# Fitting a helical minibinder to a HEPN-domain protein

The surface this binder covers is a stretch of helices and loops, with hydrophobic side chains, charged neighbors and exposed backbone. It belongs to a RiboL-PSP-HEPN domain-containing protein from Actinomycetes.

The target, possibly one domain of that protein: MDRADALLAHAAGAANPLVVDDTRRSALALGVAALDTYLHWALADVPLRQMPSALKGLDVPFGDLVDLSEAMVQNRARIRPKVRARGVLERAILTRTFQSSREVEQAMLMIGIRNAFQKISIRIAPAHKPSDIKDRLNRIVYRRNRIVHEGDLQRQSRPQQIKRETTEAAAIQTDLDWLRTLIVAIDKVLV

The starting binder, 65 residues in three helices: SSKKLEKQYKKLIKKLKKAVKKMKKALKSGDEKEYRKAYKFAIKAFFAIVQFIADNEEFLDELYN

This is the structural model for those sequences.
């Protein structure tokens, strides 16, 4: 939770309308990254004695499988098997992205939580329907992608951007506030 | 028993080694279907090893300490 809070605090500072335009555009990307980082951290803490079956469906890079197979035969004495196998698992988790509603649901399944958005819906403040949460998250991710693309275009079309930037800053802050409520709700589901 | 656990552990490592060997062979021959099949076996073997380690941490600590 602390790392996600730090990313959200940084994103909120970047969303300030008194900050330069390029920094404000990065704010929503930082907010989405806070969600992604939180889920990676939560997944890394899953108790391995009770691995959910969805976690066992995670793709593992070929090179890591090769390195592990060779190390376990040749170098068994120097590095504890737990540490080596854990490192392979952690790297495999890092290859995944957990941002869209579908990706969040997959992350929650790998943590061992079924029906994640239904459980989130009764813990998010204010409460709202699972479908509305999914739709809003997906719109925020879509908006983040558009802001990155439009940032490139807007540098070419500078004269009309001041008014749009003020409106966009307020909308970005609203999205960041909501992402915080989403992460808090997910944390409550995970206890 | 300790002997049973050590034998089981070595068997799991052997399964991973065999699956990786098949993956390398499939890459060399360009057989994508065989590569994906062997990859699925390698993933299964990997998670079986992770599960064994999680279930038997004390035994493995004694063996490698």
């Amino acid at each position: 939770m602390d790392r996600a809070d730090a990313l959200l605090a940084h994103a909120a500072g970047a969303a300030n309308p008194l900050v330069v335009d390029d920094t404000r555009r990065s704010a929503l990307a930082l907010g989405v990254a806070a969600l992604d980082t939180y889920l990676h951290w939560a997944l890394a803490d899953v108790p391995l004695r009770q691995m959910p079956s969805a976690l066992k469906g995670l793709d593992v890079p070929f090179g890591d499988l090769v390195d592990l197979s060779e190390a376990m035969v040749q170098n068994r004495a120097r590095i504890r098997p737990k540490v080596r196998a854990r490192g392979v698992l952690e790297r495999a988790i890092l290859t995944r992205t957990f941002q869209s509603s579908r990706e969040v649901e997959q992350a929650m399944l790998m943590i061992g939580i079924r029906n994640a958005f239904q459980k989130i819906s009764i813990r998010i403040a204010p409460a709202h329907k699972p479908s509305d949460i999914k739709d809003r998250l997906n719109r925020i991710v879509y908006r983040r992608n558009r802001i990155v693309h439009e940032g490139d275009l807007q540098r070419q079309s500078r004269p009309q951007q001041i008014k749009r930037e003020t409106t966009e800053a307020a909308a970005i802050q609203t999205d960041l506030d909501w992402l915080r409520t989403l992460i808090v709700a997910i944390d409550k589901v995970l206890v | 028993s300790s002997k049973k656990l050590e034998k089981q552990y070595k068997k799991l490592i052997k399964k991973l080694k065999k699956a990786v060997k098949k993956m390398k062979k499939a890459l060399k021959s360009g057989d994508e279907k065989e590569y994906r099949k062997a990859y699925k076996f390698a993933i299964k073997a990997f998670f079986a090893i992770v599960q064994f380690i999680a279930d038997n941490e004390e035994f493995l600590d004694e063996l490698y300490n």

However plausible they seem, all structures and binding effects here are computed, not measured. Each round makes substitutions in the reference, the best binder so far, and is judged against it.

## Helix 2 and its neighbors

Round 1. True or false: Y9H with F47Y would boost affinity. Prediction: false; affinity goes down.

Binder Y47 adds hydrogen bonds to the backbone of target L55 and L58, but H9 gives up the tyrosine's packing against target P81. That loss may outweigh the new bonds.

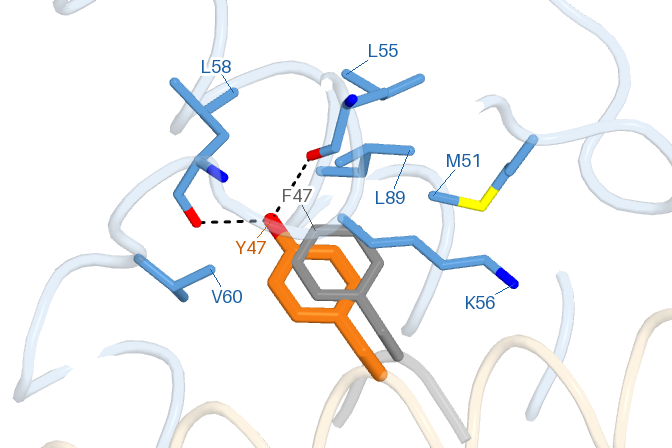
F47Y beside target L55, K56 and L58, with the old side chain gray, the new orange and target residues blue. In every panel, a dashed line is a polar contact in that particular model; a bond that most other predictions lack is treated as absent in the text.

Round 2. Might the F46Y, Q51S variant bind more poorly? Prediction: yes, far more poorly.

In the reference, F46 nestles among target V60, L65, L68, V88 and L89, while Q51 hydrogen-bonds to the backbone of target R49. The variant cannot be placed reliably; burying a hydroxyl in that oily pocket is one plausible cost.

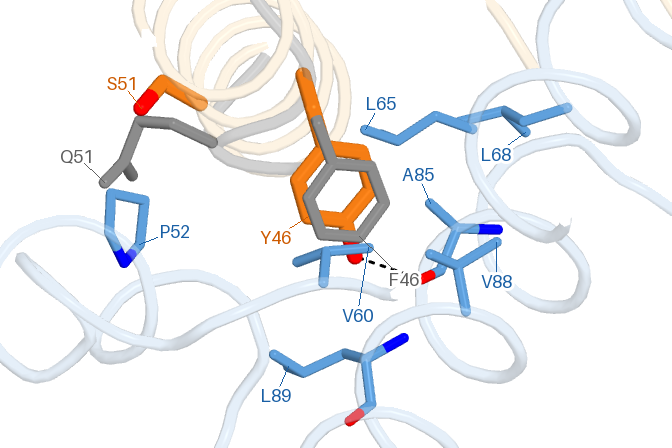
F46Y and Q51S with target P52, V60, L65 and L68.

Round 3. How do K17A and A54Q look for binding? Prediction: poor; binding deteriorates.

Binder position 17 only grazes the target either way. Q54 trades packing against target L48 for a hydrogen bond to its backbone, and binder positions 51 and 54 lose their bonds to target R49, perhaps an unfavorable exchange.

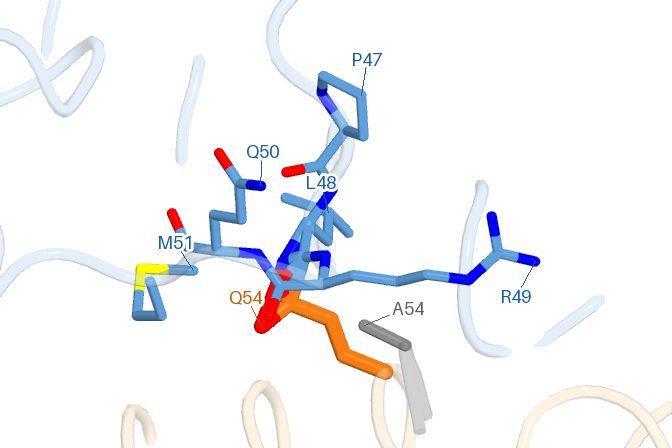
A54Q beside target L48 and R49.

Round 4. Would Y9R, K24R and Q51M make a stronger or a weaker candidate? Prediction: much weaker.

R9 leaves target P81, R24 loses the lysine's salt bridge to target E70, and M51 cannot keep the glutamine's bond to target R49. With three sites disturbed, none can be singled out.

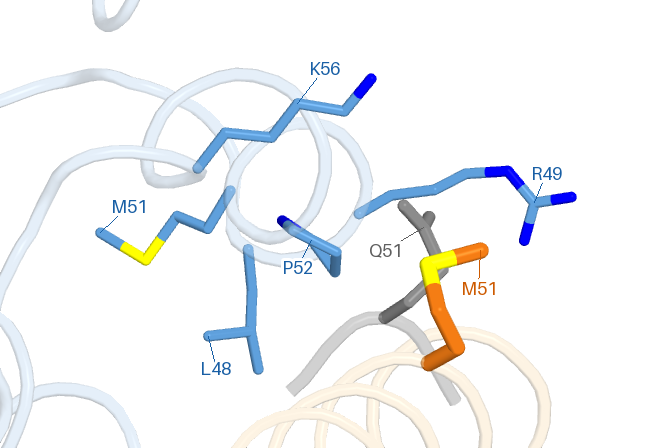
Q51M near target R49, M51 and P52.

Round 5. Are Y35F and I43L worth making? Prediction: probably not; binding falls.

F35 settles against target F62, and L43 meets target V60 as isoleucine does. Binder Q51 loses its hold on target R49 and M51, but the contacts offer no clear explanation.

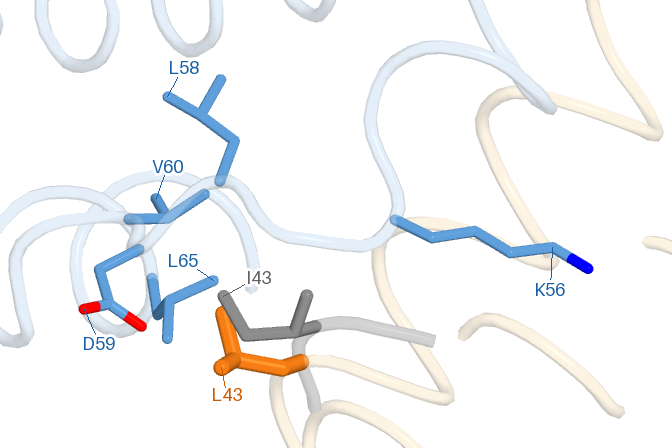
I43L beside target D59 and V60.

Round 6. Does I13T with E57F enhance binding? Prediction: no, it reduces binding sharply.

No dependable bound arrangement emerges. Threonine offers less hydrophobic surface where I13 meets target M72, and phenylalanine removes a negative charge near target K82. Either could matter.

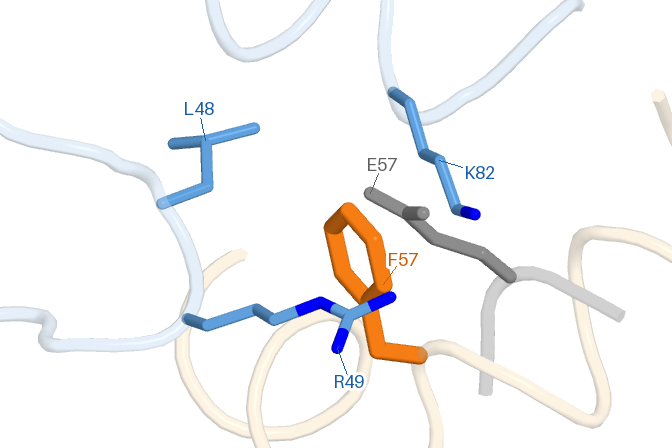
E57F with target L48, R49 and K82.

## The target's V60 loop and the adjoining helix

Round 7. True or false: I43N with F47Y would raise affinity. Prediction: true; affinity goes up.

Where I43 simply rests against target V60, N43 hydrogen-bonds to its backbone and touches target D59. Y47 again bonds to the backbone of target L55 and L58. Exposed loop backbone seems to welcome polar partners, although round 1 shows that F47Y does not guarantee a gain. Both substitutions enter the reference.

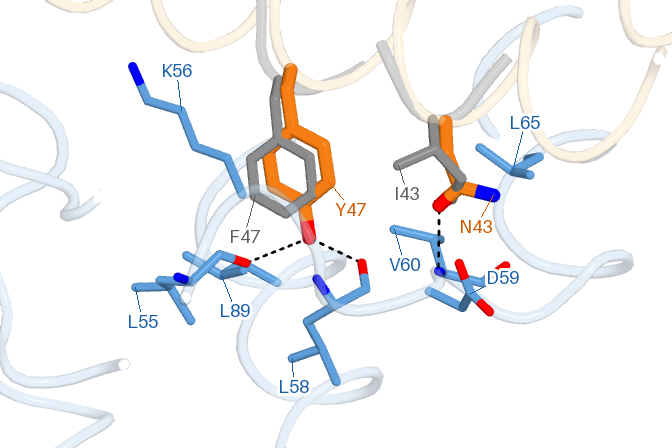
F47Y and I43N along target L55, L58, D59 and V60.

Round 8. Might I13L with F46I be expected to weaken binding? Prediction: yes, greatly.

L13 keeps target M72 and adds target A77, while I46 touches the same pocket residues as the ring it replaces. Isoleucine may fill that pocket less well, and binder Y47 also loses its bond to target L55.

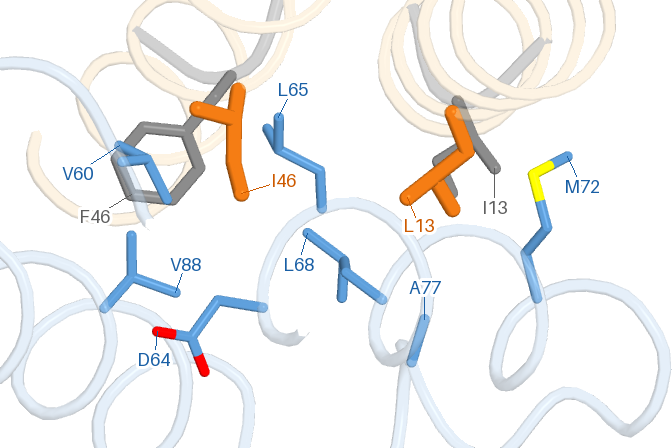
F46I and I13L with target V60, L68, M72 and A77.

Round 9. How does binding look with I13W and N43Y? Prediction: very poor; it deteriorates steeply.

The binder's placement becomes uncertain. Large rings may crowd the sites where I13 meets target M72 and N43 bonds to target V60.

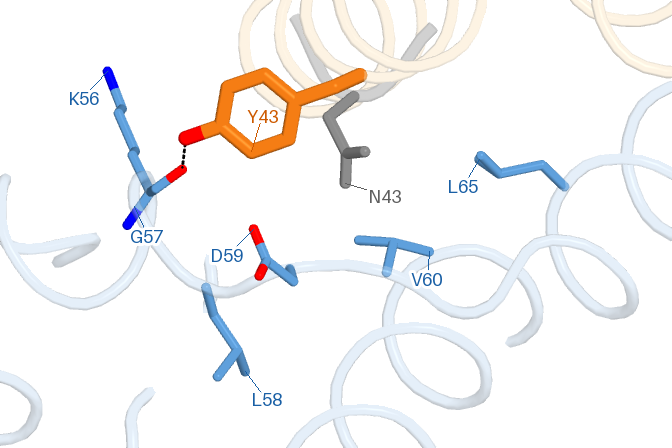
N43Y beside target L58, D59 and V60.

## Helix 3 and the charged rim

Round 10. Would E57Y, D61E and Y64S give a stronger or a weaker binder? Prediction: weaker, it seems.

Y57 still touches target K82 but forfeits the salt bridge, E61 lacks the aspartate's bridge to target R80, and little S64 gives up packing against target N75 and P81. Helix 3 appears to loosen along its length.

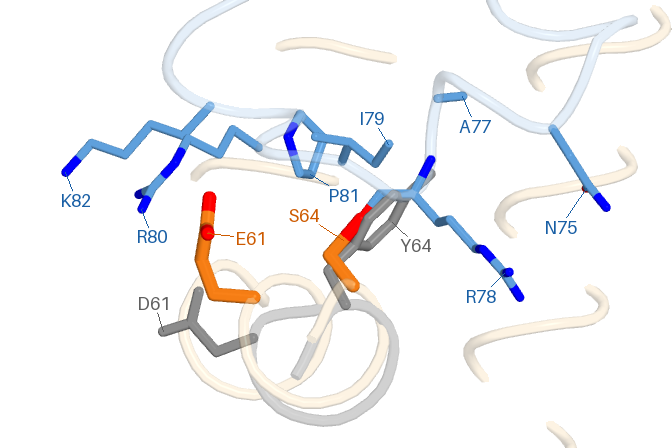
Y64S and D61E near target N75, R80 and P81.

Round 11. Is the combination of N43D, F46K and D61N worth it? Prediction: probably not; binding falls a long way.

The complex cannot be modelled with confidence. Lysine would bring a charge into the hydrophobic pocket, D43 would sit beside the target's acidic D59, and N61 cannot form a salt bridge with target R80. All are plausible penalties.

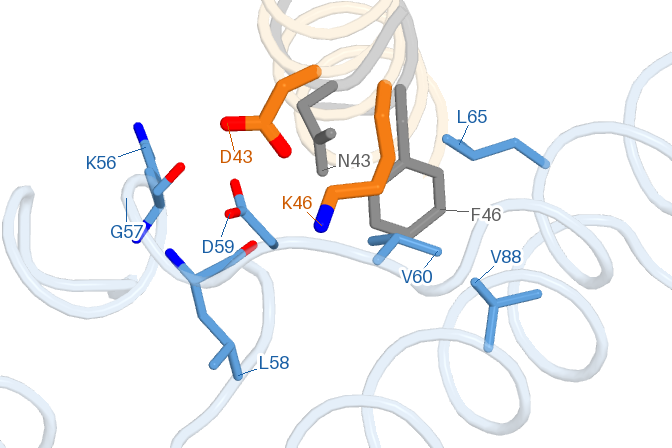
F46K and N43D, laid onto the earlier design's pose, with target D59, V60, L65 and V88.

Round 12. Do A54S and E57R enhance binding? Prediction: no, they reduce it severely.

S54 keeps the alanine's contacts and adds a hydrogen bond to the backbone of target R49. R57, however, replaces a salt bridge to target K82 with two neighboring positive charges, which seems the likelier cause.

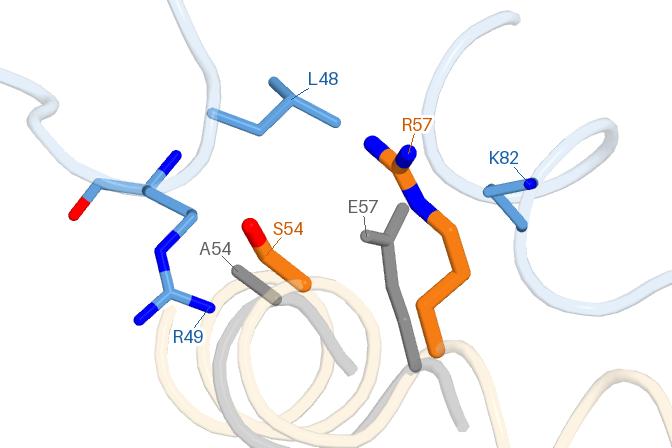
A54S and E57R with target L48, R49 and K82.

## Helix 1 against target S69 and V73

Round 13. True or false: K17Y with Y35F would boost affinity. Prediction: true; affinity rises.

K17 only brushes target S69 and V73, whereas the tyrosine ring lies against both. F35 stays at the fringe of target F62, so added packing around binder position 17 is the likelier explanation, though it is not tested alone. Both substitutions join the reference.

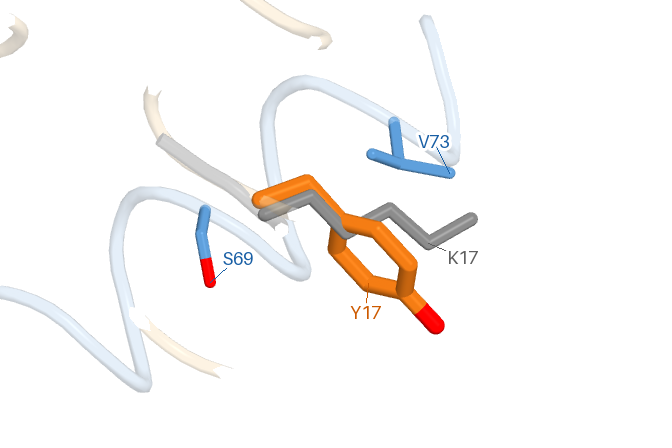
K17Y beside target S69 and V73.

Round 14. Might the L16F, E57D variant bind more poorly? Prediction: no; binding should be similar.

F16 adds target L65 and M72 to the leucine's partners, target L68 and S69, without evident benefit. D57 preserves the salt bridge to target K82, suggesting that charge matters more than length there. The reference stands.

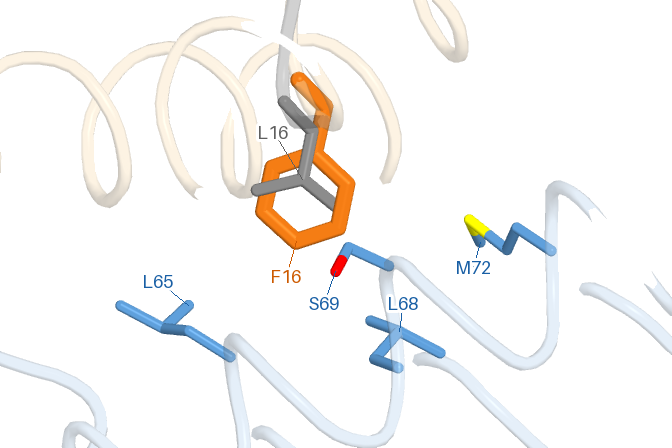
L16F among target L65, L68, S69 and M72.

Round 15. How do Y17D and Q51E look? Prediction: unremarkable, with binding about the same.

D17 keeps target V73 but loses target S69. E51 exchanges a bond to the backbone of target R49 for a salt bridge with target K56. The effects may cancel, or both positions may be tolerant. Neither substitution is kept.

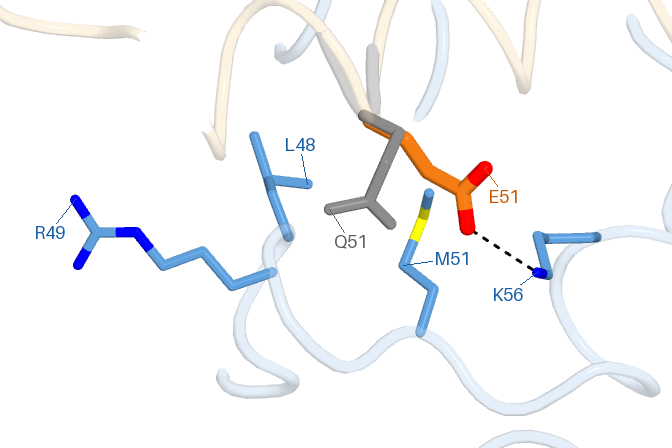
Q51E with target R49 and K56.

## Along helix 2

Round 16. Would I49L with A54E be a stronger or a weaker candidate? Prediction: neither; it seems equivalent.

L49 meets target M72 as isoleucine does. E54 retains target L48 and gains a salt bridge to target R86, so a long side chain can apparently fit here. The reference is unchanged.

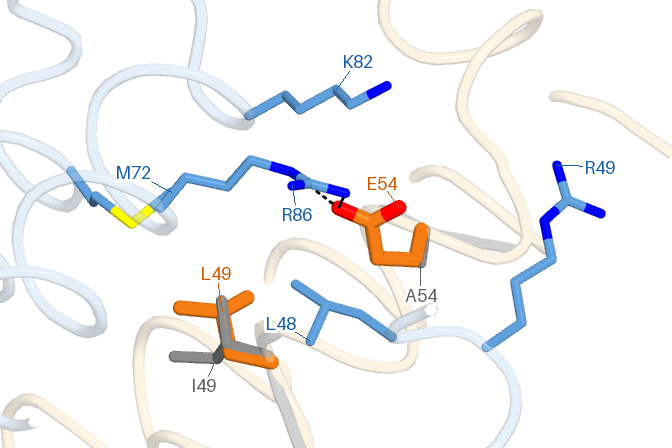
A54E and I49L with target L48, M72 and R86.

Round 17. What about Y39V and Q51N: worth it? Prediction: probably not; binding drops.

Y39 lies against target D59, V60 and L65 and hydrogen-bonds to that loop's backbone; valine makes no lasting contact. N51 switches from target R49 to target K56. Losing the tyrosine's reach is probably the larger cost.

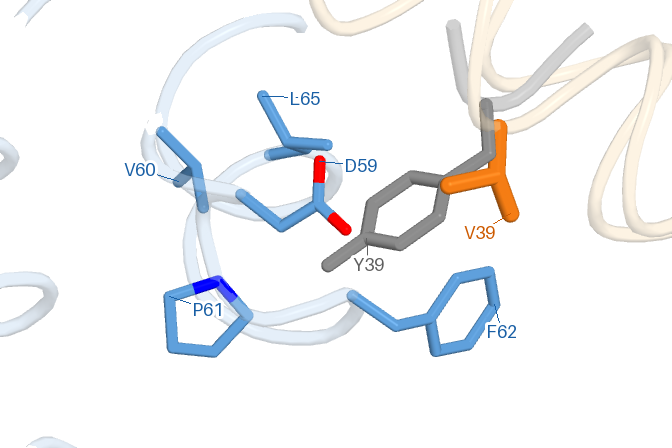
Y39V near target D59, V60 and L65.

Round 18. Does the K40R, V50A, A54G variant enhance binding? Prediction: yes, it does.

Neither lysine nor arginine at binder position 40 engages the target steadily. A50 and G54 only skim target L48 and its neighbors, where their predecessors pack. Meanwhile binder M23, F35 and F46 gain contacts with target L65, F62 and A85, respectively. Smaller residues might let the helices settle differently, but the contacts leave the cause open. All three substitutions are kept.

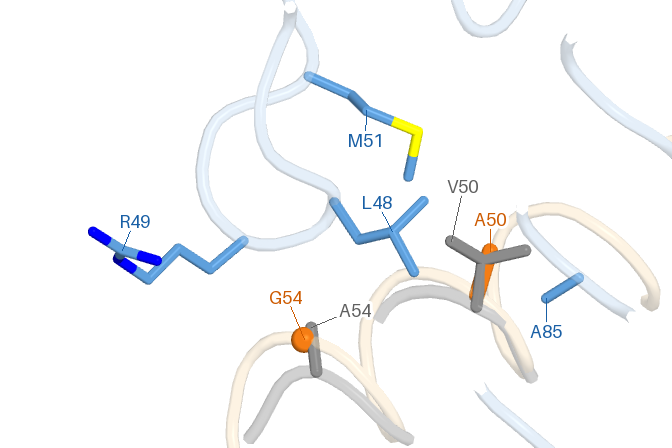
V50A and A54G with target L48, R49, M51 and A85.

## The whole interface

The best design carries K17Y, Y35F, K40R, I43N, F47Y, V50A and A54G. It is predicted to bind far better than the start, through a confidently modelled interface.

Its sequence: SSKKLEKQYKKLIKKLYKAVKKMKKALKSGDEKEFRKAYRFANKAFYAIAQFIGDNEEFLDELYN

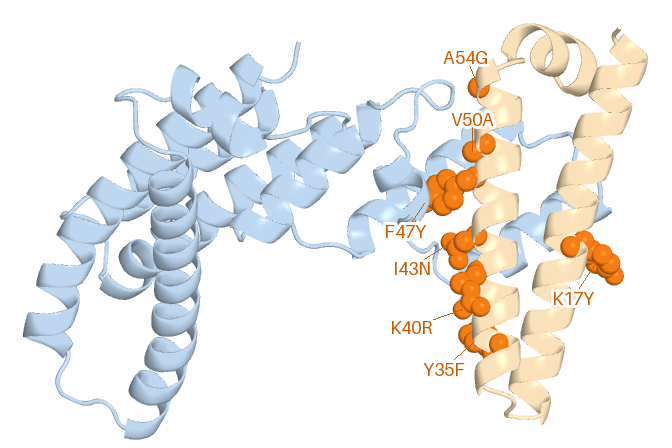
The final complex, with the target pale blue, the binder pale orange and side chains that differ from the start as orange spheres.

So what does this target want? Every round combines substitutions, so preferences at single positions are inferences. The predictions favor a hydrophobic center: binder F46 in the pocket around target L65, L68 and V88, aliphatic residues at binder positions 13 and 49 against target M72, and binder L16, V20 and M23 along the same target helix.

Around it, they favor binder Y39, N43 and Y47 hydrogen-bonding to the backbone from target L55 to V60, binder Y9 and Y64 against target P81, binder K24 opposite target E70, and an acid at binder position 57 facing target K82. Binder positions 17, 51 and 54 accept some variety, and small residues at 50 and 54 suit the best design.

The predictions discourage polar, charged or smaller replacements for binder F46, changes to its I13, a bulky ring at 43, a short side chain at 39, and a positive charge facing target K82.